Mutating an antibody against a squalene cyclase N-terminal domain-containing protein

A methionine at the very tip of the target chain marks this site, just ahead of a helix that mixes leucines with charged residues. The target is a squalene cyclase N-terminal domain-containing protein from a marine sediment metagenome, and its sequence here may be a single domain. The binder is an antibody Fv. All structures and binding outcomes below are computed, not measured.

Target sequence: MKALLDLLTERQRQSGMWSADHDDGHTSQDWDRFIRCRLDEFYSDNPGGGTTPERRRRELMIHIAALALAALEADDRGGLAMRT

Starting heavy (VH) and light (VL) chains: VH: QVQLQESGPGLVKPSETLSLTCTVSGGSISGMFLAWGWIRQPPGKGLEWIGSIFYLGITYYNPSLKSRVTISVDTSKNQFSLKMNSMTAADTAVYYCARELIVNMGDDVDDSTAFPDYWGQGTLVTVSS VL: QSALTQPPSVSGAPGQRVAISCTGSSATIGEHGYVHWYQQLPRTAPKLLIYGGSKRASGVPDRFSGSQSGTSASLVITGLQPEDEADYFCQSLDTSKDAIVFGTGTKVTVL

Structure prediction before any mutation:
């Protein structure tokens, strides 16, 4: 249950930043790049106090899952998410 | 304003299946930040969550009831339903349907929660022969 | 069984302060777990009172306040009124069970 709630609230946060039309214009290479960017930021960042390595990794997984969900939603609308 | 109303039989025989429907008015049943739940209360006792249905039809049930409970949504009728098999006298209760909000309360991705914000009036279901 | 424990009853005279505890665990009221509170007047449905630990629902008087710390939460009623006589329930998620969980309930009596 909690994982689903975290995913849905993160997906909403992202949709407040980016429109459906913006998302629909992204190709598979774009979505791959967004996921790689999150991975790169995770391994290059030094977190402040108030977090643990396990908690930082959970946050990364939720962010990646929300990006993947956004790509699937864009594909369902007929966008470019599955195109190269 | 969102309103919820339970409907179904008030009397169920032992071993039979309870079937309740909740009709939602004043708002759509569809939404990523909404879940739809069933909660019961035996006379003079506390509240027991039965289960909830989330975005894309994902369901969670009280582990003690899971084997005999099914929750479903009919978006065309703006309704959701409860089926509970193998009813016994211990299942006599007021049954509430509820809307549940999904909200991130803090600054972190894991600060999400869910809670009933609107309740139906409740319907008494008595299990008796 | 409920993973959230409340005292069965509390009482106070009009104008006094009462507090209702809700005791959980790291799986219910942990660092990122949030407690919600409901008022249930006799023969009525529960009504949302406090959400997110301390936020009042629309139309709830400011004499109702909530807080949480560690694995516990508290609902405080100041300036107790006769109409505050009701049952009060806390609610959270139980992440160990993938469940919504309600507290055992507290009857508030106004003397």
């Amino acid at each position: 249950m909690k994982a689903l709630l975290d995913l849905l609230t993160e997906r909403q946060r992202q949709s407040g930043m980016w429109s459906a039309d913006h998302d629909d214009g992204h190709t598979s290479q774009d979505w791959d790049r967004f996921i790689r960017c999150r991975l790169d930021e995770f391994y290059s960042d030094n977190p402040g106090g108030g977090t643990t390595p396990e908690r930082r990794r959970r946050e990364l997984m939720i962010h990646i899952a929300a990006l993947a969900l956004a790509a699937l939603e864009a594909d369902d609308r007929g966008g470019l998410a599955m195109r190269t | 304003q969102v309103q919820l109303q339970e409907s179904g039989p008030g009397l169920v025989k032992p071993s039979e299946t309870l079937s309740l429907t909740c009709t939602v008015s004043g708002g759509s049943i569809s939404g990523m930040f909404l879940a739809w739940g069933w909660i019961r209360q035996p006379p003079g006792k506390g509240l027991e969550w039965i289960g909830s249905i989330f975005y894309l039809g994902i369901t969670y049930y009280n582990p003690s009831l899971k084997s005999r409970v099914t929750i479903s949504v009919d978006t065309s009728k703006n309704q959701f339903s409860l089926k509970m098999n193998s009813m016994t006298a211990a299942d006599t209760a007021v049954y509430y349907c509820a809307r549940e909000l999904i909200v991130n309360m803090g600054d972190d991705v894991d600060d999400s929660t869910a809670f009933p914000d609107y309740w139906g009036q409740g319907t008494l279901v008595t299990v008796s022969s | 069984q409920s993973a959230l424990t409340q005292p069965p009853s509390v009482s106070g005279a009009p104008g006094q302060r009462v507090a209702i505890s809700c005791t959980g665990s790291s799986a219910t009221i942990g660092e990122h777990g949030y407690v919600h509170w409901y008022q249930q007047l006799p023969r009525t449905a529960p009504k949302l009172l406090i959400y997110g630990g301390s936020k009042r629902a629309s139309g709830v008087p400011d004499r109702f306040s909530g807080s949480q710390s560690g694995t516990s939460a508290s609902l405080v009623i100041t300036g107790l009124q006769p109409e505050d006589e009701a049952d009060y329930f806390c609610q959270s998620l139980d992440t160990s069970k993938d469940a919504i969980v309600f507290g055992t309930g507290t009857k508030v009596t106004v003397l």

Numbering runs sequentially along each chain. Binder residues are labelled heavy or light. Each mutant is built on, and compared with, the reference: the best design so far.

Q: Heavy F33, in CDR-H1, rests against target Q12. If heavy F33D were made, would you expect a stronger or weaker binder?

A: Stronger, by prediction. The aspartate still meets target Q12, heavy M32 now reaches it too, and light L93 picks up target L5. A small polar side chain may suit this polar spot better than an aromatic ring. This mutant becomes the reference.

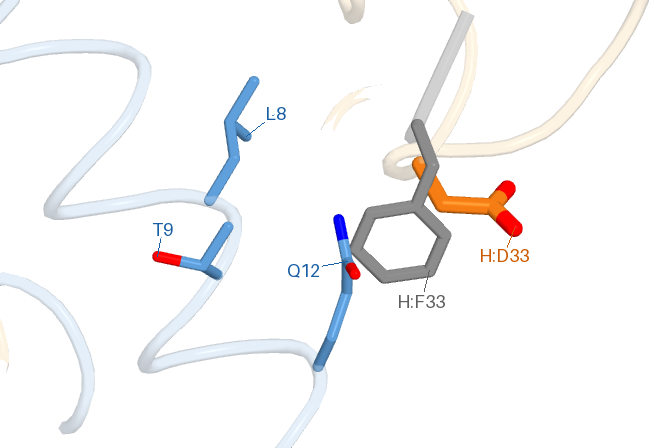
Heavy F33D beside target L8, T9 and Q12, with the old side chain gray, the new one orange and target residues blue. In every panel, a dashed line is a polar contact in that particular model; the text follows the consensus of the predictions, so the two can differ.

Q: Heavy F54, in CDR-H2, lies across target M1, L4 and L5. If we swap in heavy F54I, does the modelled binder hold on any differently?

A: Yes, it is predicted to lose some hold. Isoleucine reaches only target L4. Although hydrophobic, it probably lacks the breadth to span this patch.

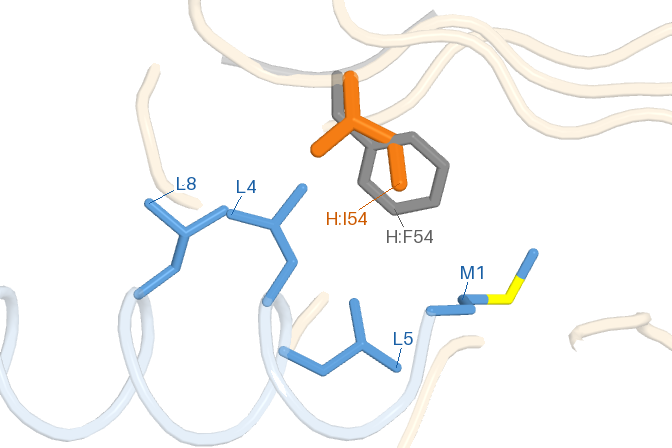
Heavy F54I with target M1, L4, L5 and L8.

Q: Heavy D33 touches target Q12, heavy F54 covers target M1, L4 and L5, heavy Y55 meets target L8 and hydrogen-bonds to target E73, and heavy N104 touches target T9. Briefly: heavy D33Q+F54G+Y55F+N104D and predicted binding?

A: The set impairs it severely, and the model finds no reliable placement for the antibody. Losing the heavy F54 ring and the heavy Y55 hydroxyl could both matter, but their effects cannot be separated from the rest.

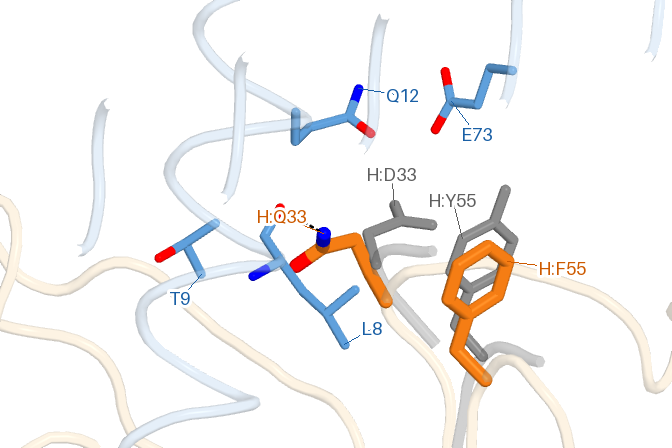
Heavy Y55F and D33Q with target L8, T9, Q12 and E73.

Q: In CDR-H3, heavy I102 touches target L5, heavy V109 meets target E59 and I62, and heavy S112 hydrogen-bonds to target K2 and D6 beside L5 and T9. Light D98 hydrogen-bonds to the backbone of target M1. Will heavy I102N+V109Y+S112T with light D98L let the binder engage more strongly?

A: No, far less strongly in the prediction, with no trustworthy bound structure. The set trades a hydrophobic contact for a polar group, removes a hydrogen-bonding carboxylate and adds bulk. Any of these might contribute.

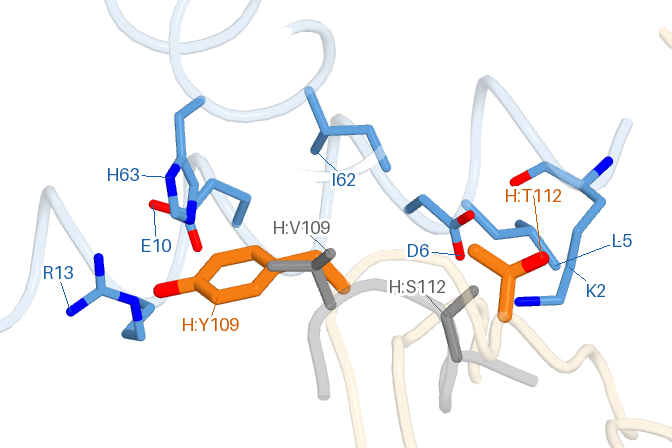
Heavy V109Y and S112T laid onto the reference pose, near target K2, L5, D6, E10, I62 and H63.

Q: Heavy Y60 leans on target M1 and hydrogen-bonds to its backbone. What does heavy Y60F do to computed binding?

A: Nothing notable; predicted binding holds steady. Phenylalanine keeps the contact with target M1 without the hydrogen bond, so the hydroxyl seems dispensable. The reference keeps its tyrosine.

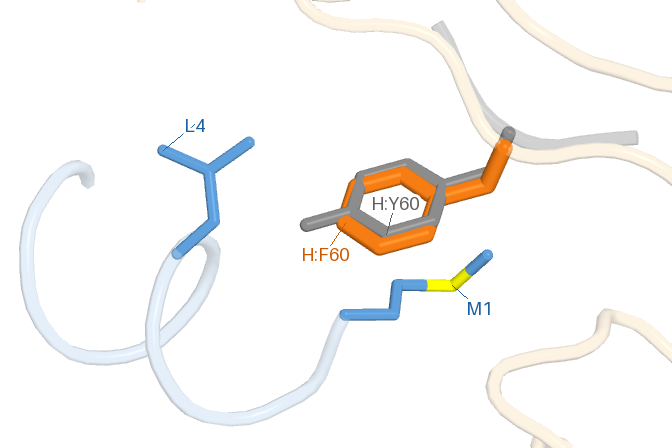
Heavy Y60F next to target M1 and L4.

Q: Heavy I102 sits against target L5. Does heavy I102Y bring about stronger predicted binding than that of the reference?

A: No, predicted binding weakens sharply. Tyrosine touches target L8 as well as L5, and heavy Y60 gains target L4, so lost contacts do not explain the drop. The ring may fit poorly in a space suited to a branched aliphatic side chain.

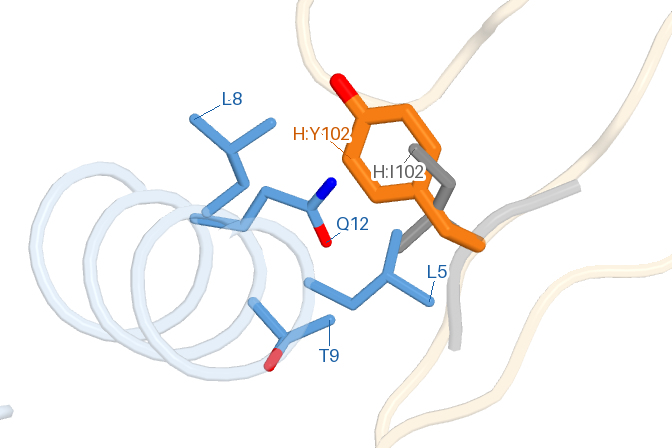
Heavy I102Y with target L5, L8, T9 and Q12.

Q: Light D98, in CDR-L3, touches target M1 and hydrogen-bonds to its backbone. If light D98W were made, would you expect a stronger or weaker binder?

A: Much weaker, by prediction, and the docking becomes uncertain. A small acid plausibly suits the target's amino terminus, which can carry a positive charge. Tryptophan removes that pairing and needs far more room.

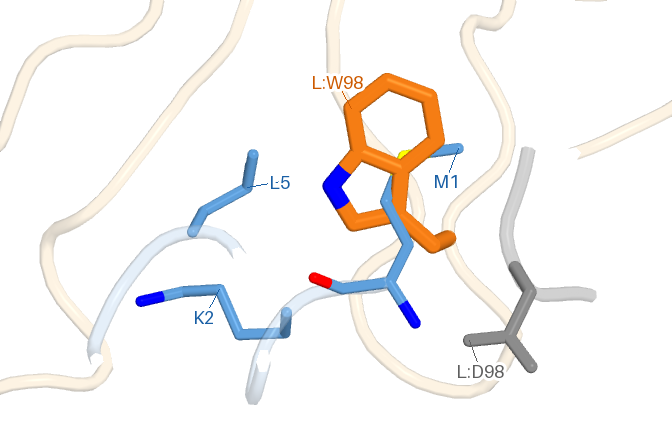
Light D98W laid onto the reference pose, near target M1, K2 and L5.

Q: Heavy Y60 offers target M1 both a ring and a hydrogen bond. If we swap in heavy Y60L, does the modelled binder hold on any differently?

A: Not really; the predicted hold is the same as before. Leucine still touches target M1, which gains light I100 as a neighbour and loses heavy F54. Together with heavy Y60F, this suggests that hydrophobic contact is enough here. The reference is unchanged.

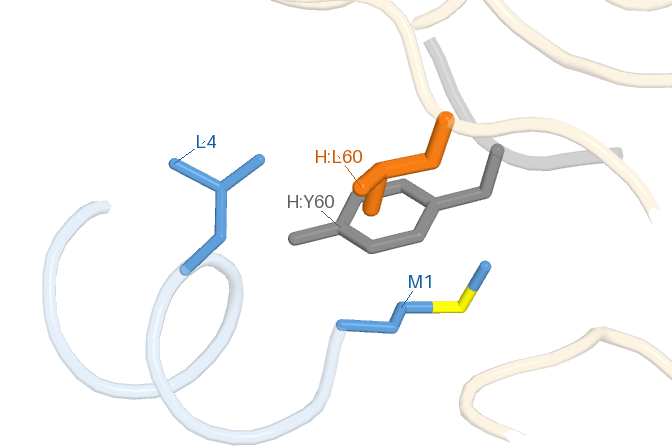
Heavy Y60L next to target M1 and L4.

Q: Heavy I102 makes a hydrophobic contact with target L5. Briefly: heavy I102H and predicted binding?

A: It impairs it greatly. Histidine still meets target L5, but heavy M32, N104 and D108 lose close contact with target Q12, T9 and R55, respectively. As with tyrosine, a flat ring with polar atoms seems a poor substitute for isoleucine.

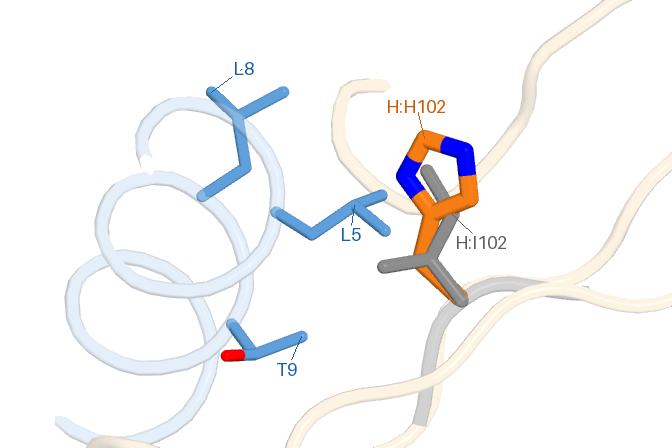
Heavy I102H with target L5, L8 and T9.

Q: Heavy A114, in CDR-H3, also touches target L5. Will heavy A114Y let the binder engage more strongly?

A: No, less strongly in the prediction. Tyrosine reaches target M1 as well as L5, but heavy F54 loses target M1. Heavy S112 gives up hydrogen bonds to target K2 and the D6 backbone while gaining one to target T9. The ring probably crowds its neighbours.

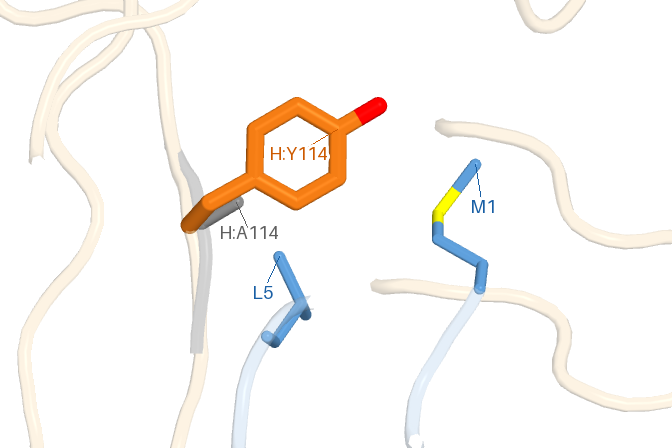
Heavy A114Y beside target M1 and L5.

Q: Heavy F54, Y60 and I102 together cover target M1, L4 and L5, while heavy D108 forms a salt bridge with target R55 close to the like-charged target E59. What does heavy F54Y+Y60R+I102S+D108N do to computed binding?

A: It weakens predicted binding drastically, leaving no dependable pose. Bringing polar and charged groups to the hydrophobic patch is a plausible cause, though no single mutation can be blamed.

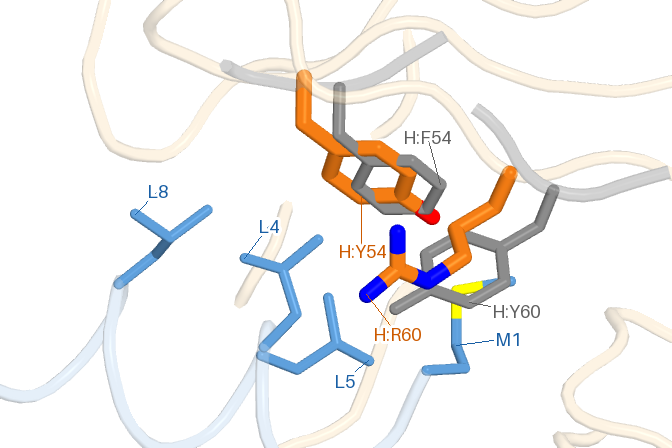
Heavy F54Y and Y60R with target M1, L4, L5 and L8.

Q: Heavy S112 nestles by target L5 and T9 and hydrogen-bonds to target K2 and D6. Does heavy S112Y bring about stronger predicted binding than that of the reference?

A: No, predicted binding falls steeply. Tyrosine touches the same residues but makes none of the hydrogen bonds, and heavy D110 loses its backbone bond to target K2. A small hydroxyl side chain probably lets this loop sit close to the helix.

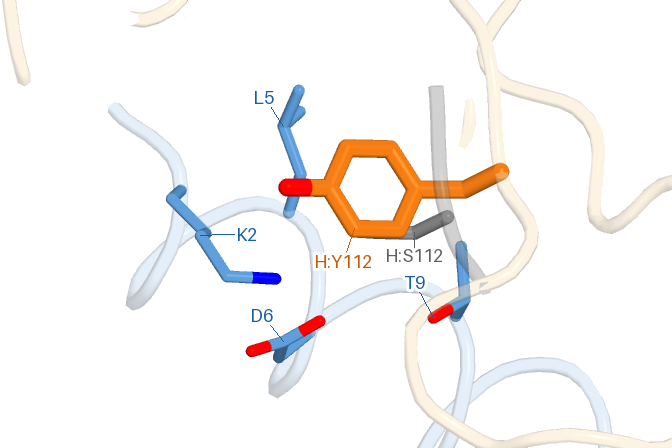
Heavy S112Y among target K2, L5, D6 and T9.

Q: Heavy D108 pairs with target R55 but also lies near the acidic target E59. If heavy D108E were made, would you expect a stronger or weaker binder?

A: Neither; predicted binding is comparable to before. Glutamate stays near both residues but no longer forms the salt bridge. That bridge seems worth little, perhaps because repulsion from target E59 offsets it. The reference keeps aspartate.

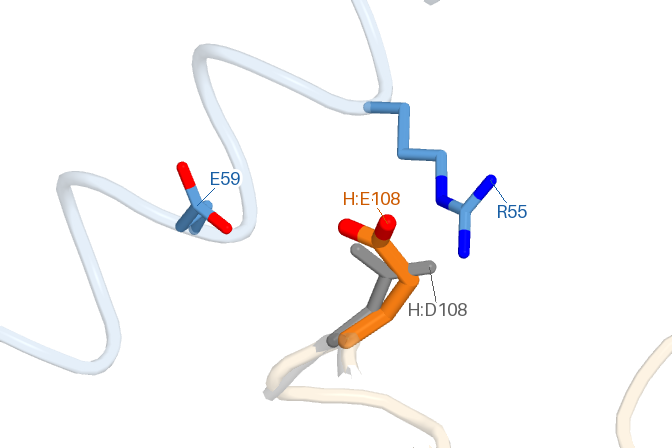
Heavy D108E with target R55 and E59.

Q: Heavy F54 spreads its ring over target M1, L4 and L5. If we swap in heavy F54A, does the modelled binder hold on any differently?

A: Yes, its predicted hold loosens. Alanine only grazes target L4, and light T95 loses target K2. Heavy Y60 gains target L4, but apparently cannot compensate. As with isoleucine, the likely cost is poorer coverage of the patch.

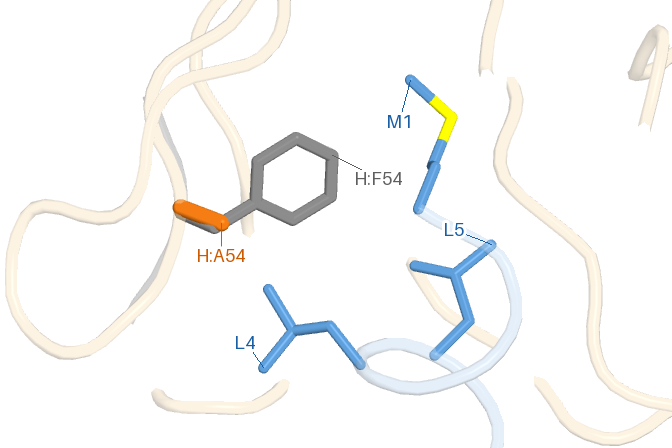
Heavy F54A with target M1, L4 and L5.

Q: Heavy D110, in CDR-H3, forms a salt bridge with target R55, and its backbone hydrogen-bonds to target K2. Briefly: heavy D110G and predicted binding?

A: It improves it. The glycine backbone bonds to both target K2 and R55, and the backbones of heavy D111 and S112 gain bonds to target D6. The salt bridges from heavy D110 and D108 to target R55 both disappear. Glycine's flexibility may let the loop settle where backbone bonds more than repay that loss. This mutant becomes the reference.

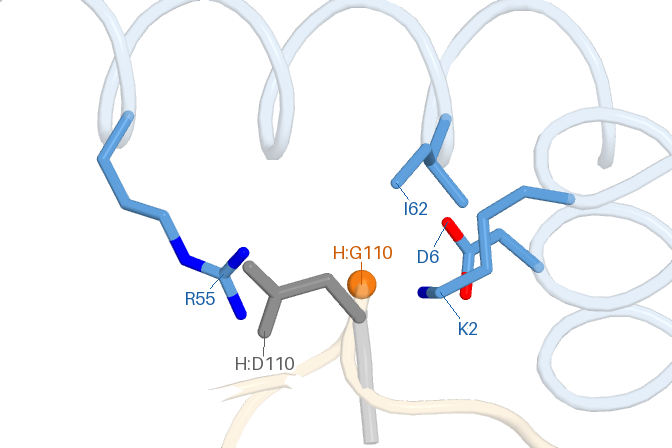
Heavy D110G with target K2, D6, R55 and I62.

Q: Heavy V109 now touches target E10, E59, I62 and H63, and light H32 lies against target R55 and hydrogen-bonds to it. Heavy G57 and light G33 make no steady target contact. Will heavy G57N+V109P with light H32Y+G33N let the binder engage more strongly?

A: Yes, more strongly in the prediction. Proline keeps target I62 and H63, tyrosine rests against target R55 without the hydrogen bond, and neither asparagine makes lasting contact. Heavy M32, I102 and D108 gain target Q12, T9 and G49, respectively. Proline may stiffen CDR-H3, and tyrosine may suit the arginine, but the credit belongs to the set. The whole set enters the reference.

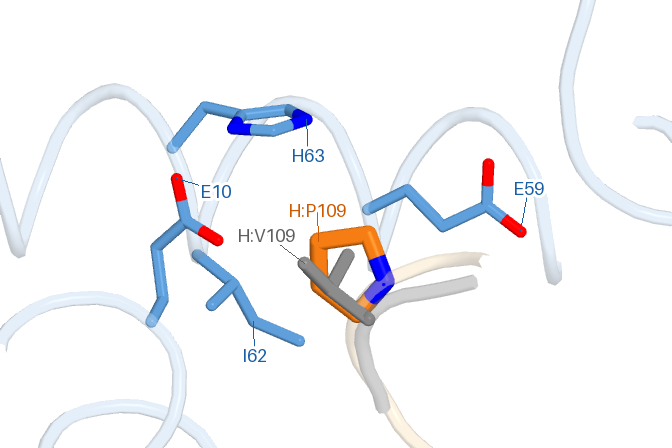
Heavy V109P with target E10, E59, I62 and H63.

Q: Light K55, in CDR-L2, has no regular contact with the target. What does light K55I do to computed binding?

A: Nothing notable; predicted binding stays level. Isoleucine makes no steady contact either, so the position probably lies too far away to matter. The lysine stays.

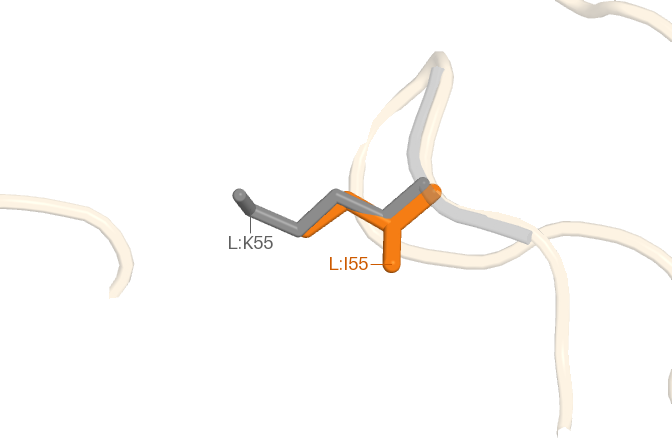
Light K55I, with no target residue close enough to be drawn.

Q: Heavy Y55, in CDR-H2, touches target L8 and E73 and hydrogen-bonds to the latter. Does heavy Y55V bring about stronger predicted binding than that of the reference?

A: No, predicted binding weakens. Valine keeps target L8 but loses E73, while heavy M32 shifts from target Q12 to L8. Tyrosine probably suits this spot by offering a ring to the leucine and a hydroxyl to the glutamate.

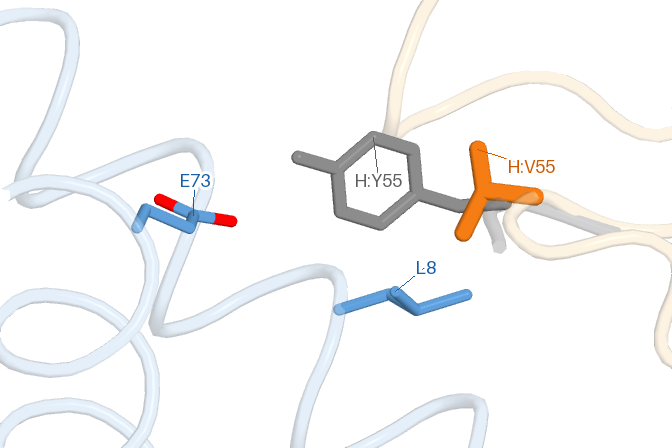
Heavy Y55V with target L8 and E73.

The best design overall carries heavy F33D+G57N+V109P+D110G and light H32Y+G33N. It is predicted to bind far better than the starting antibody, and its interface is modelled with confidence.

Final heavy and light chains: VH: QVQLQESGPGLVKPSETLSLTCTVSGGSISGMDLAWGWIRQPPGKGLEWIGSIFYLNITYYNPSLKSRVTISVDTSKNQFSLKMNSMTAADTAVYYCARELIVNMGDDPGDSTAFPDYWGQGTLVTVSS VL: QSALTQPPSVSGAPGQRVAISCTGSSATIGEYNYVHWYQQLPRTAPKLLIYGGSKRASGVPDRFSGSQSGTSASLVITGLQPEDEADYFCQSLDTSKDAIVFGTGTKVTVL

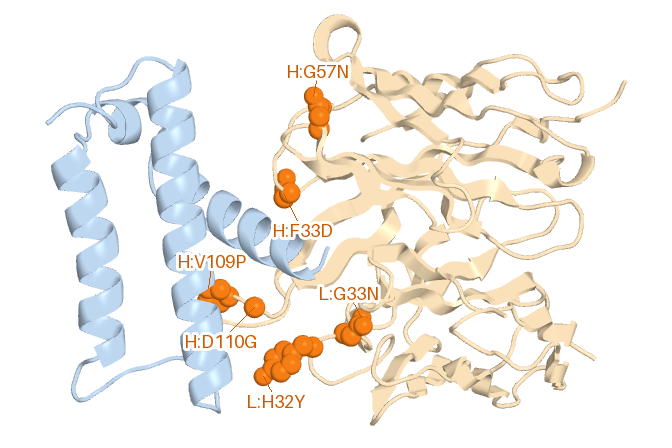
The whole final complex, with the target pale blue, the binder pale orange and side chains that differ from the start as orange spheres.

Against this target, the predictions favor close hydrophobic cover for target M1, L4, L5 and L8. That means a broad ring at heavy F54, a branched aliphatic side chain at heavy I102 and a small one at heavy A114. Heavy Y60 is more tolerant, accepting phenylalanine or leucine.

Around that patch, they favor a small acid at light D98 for the target's amino terminus, tyrosine at heavy Y55 for target L8 and E73, and aspartate over phenylalanine at heavy position 33 by target Q12. Target K2, D6 and R55 are best met by serine at heavy position 112 and glycine at 110, which support side-chain and backbone hydrogen bonds. Salt bridges to target R55 appear dispensable. Heavy P109 and light Y32 are supported only as part of their set.

The predictions argue against shrinking heavy F54 or Y55, and against putting rings at heavy I102, S112 or A114 or at light D98, even where a larger side chain touches more of the target.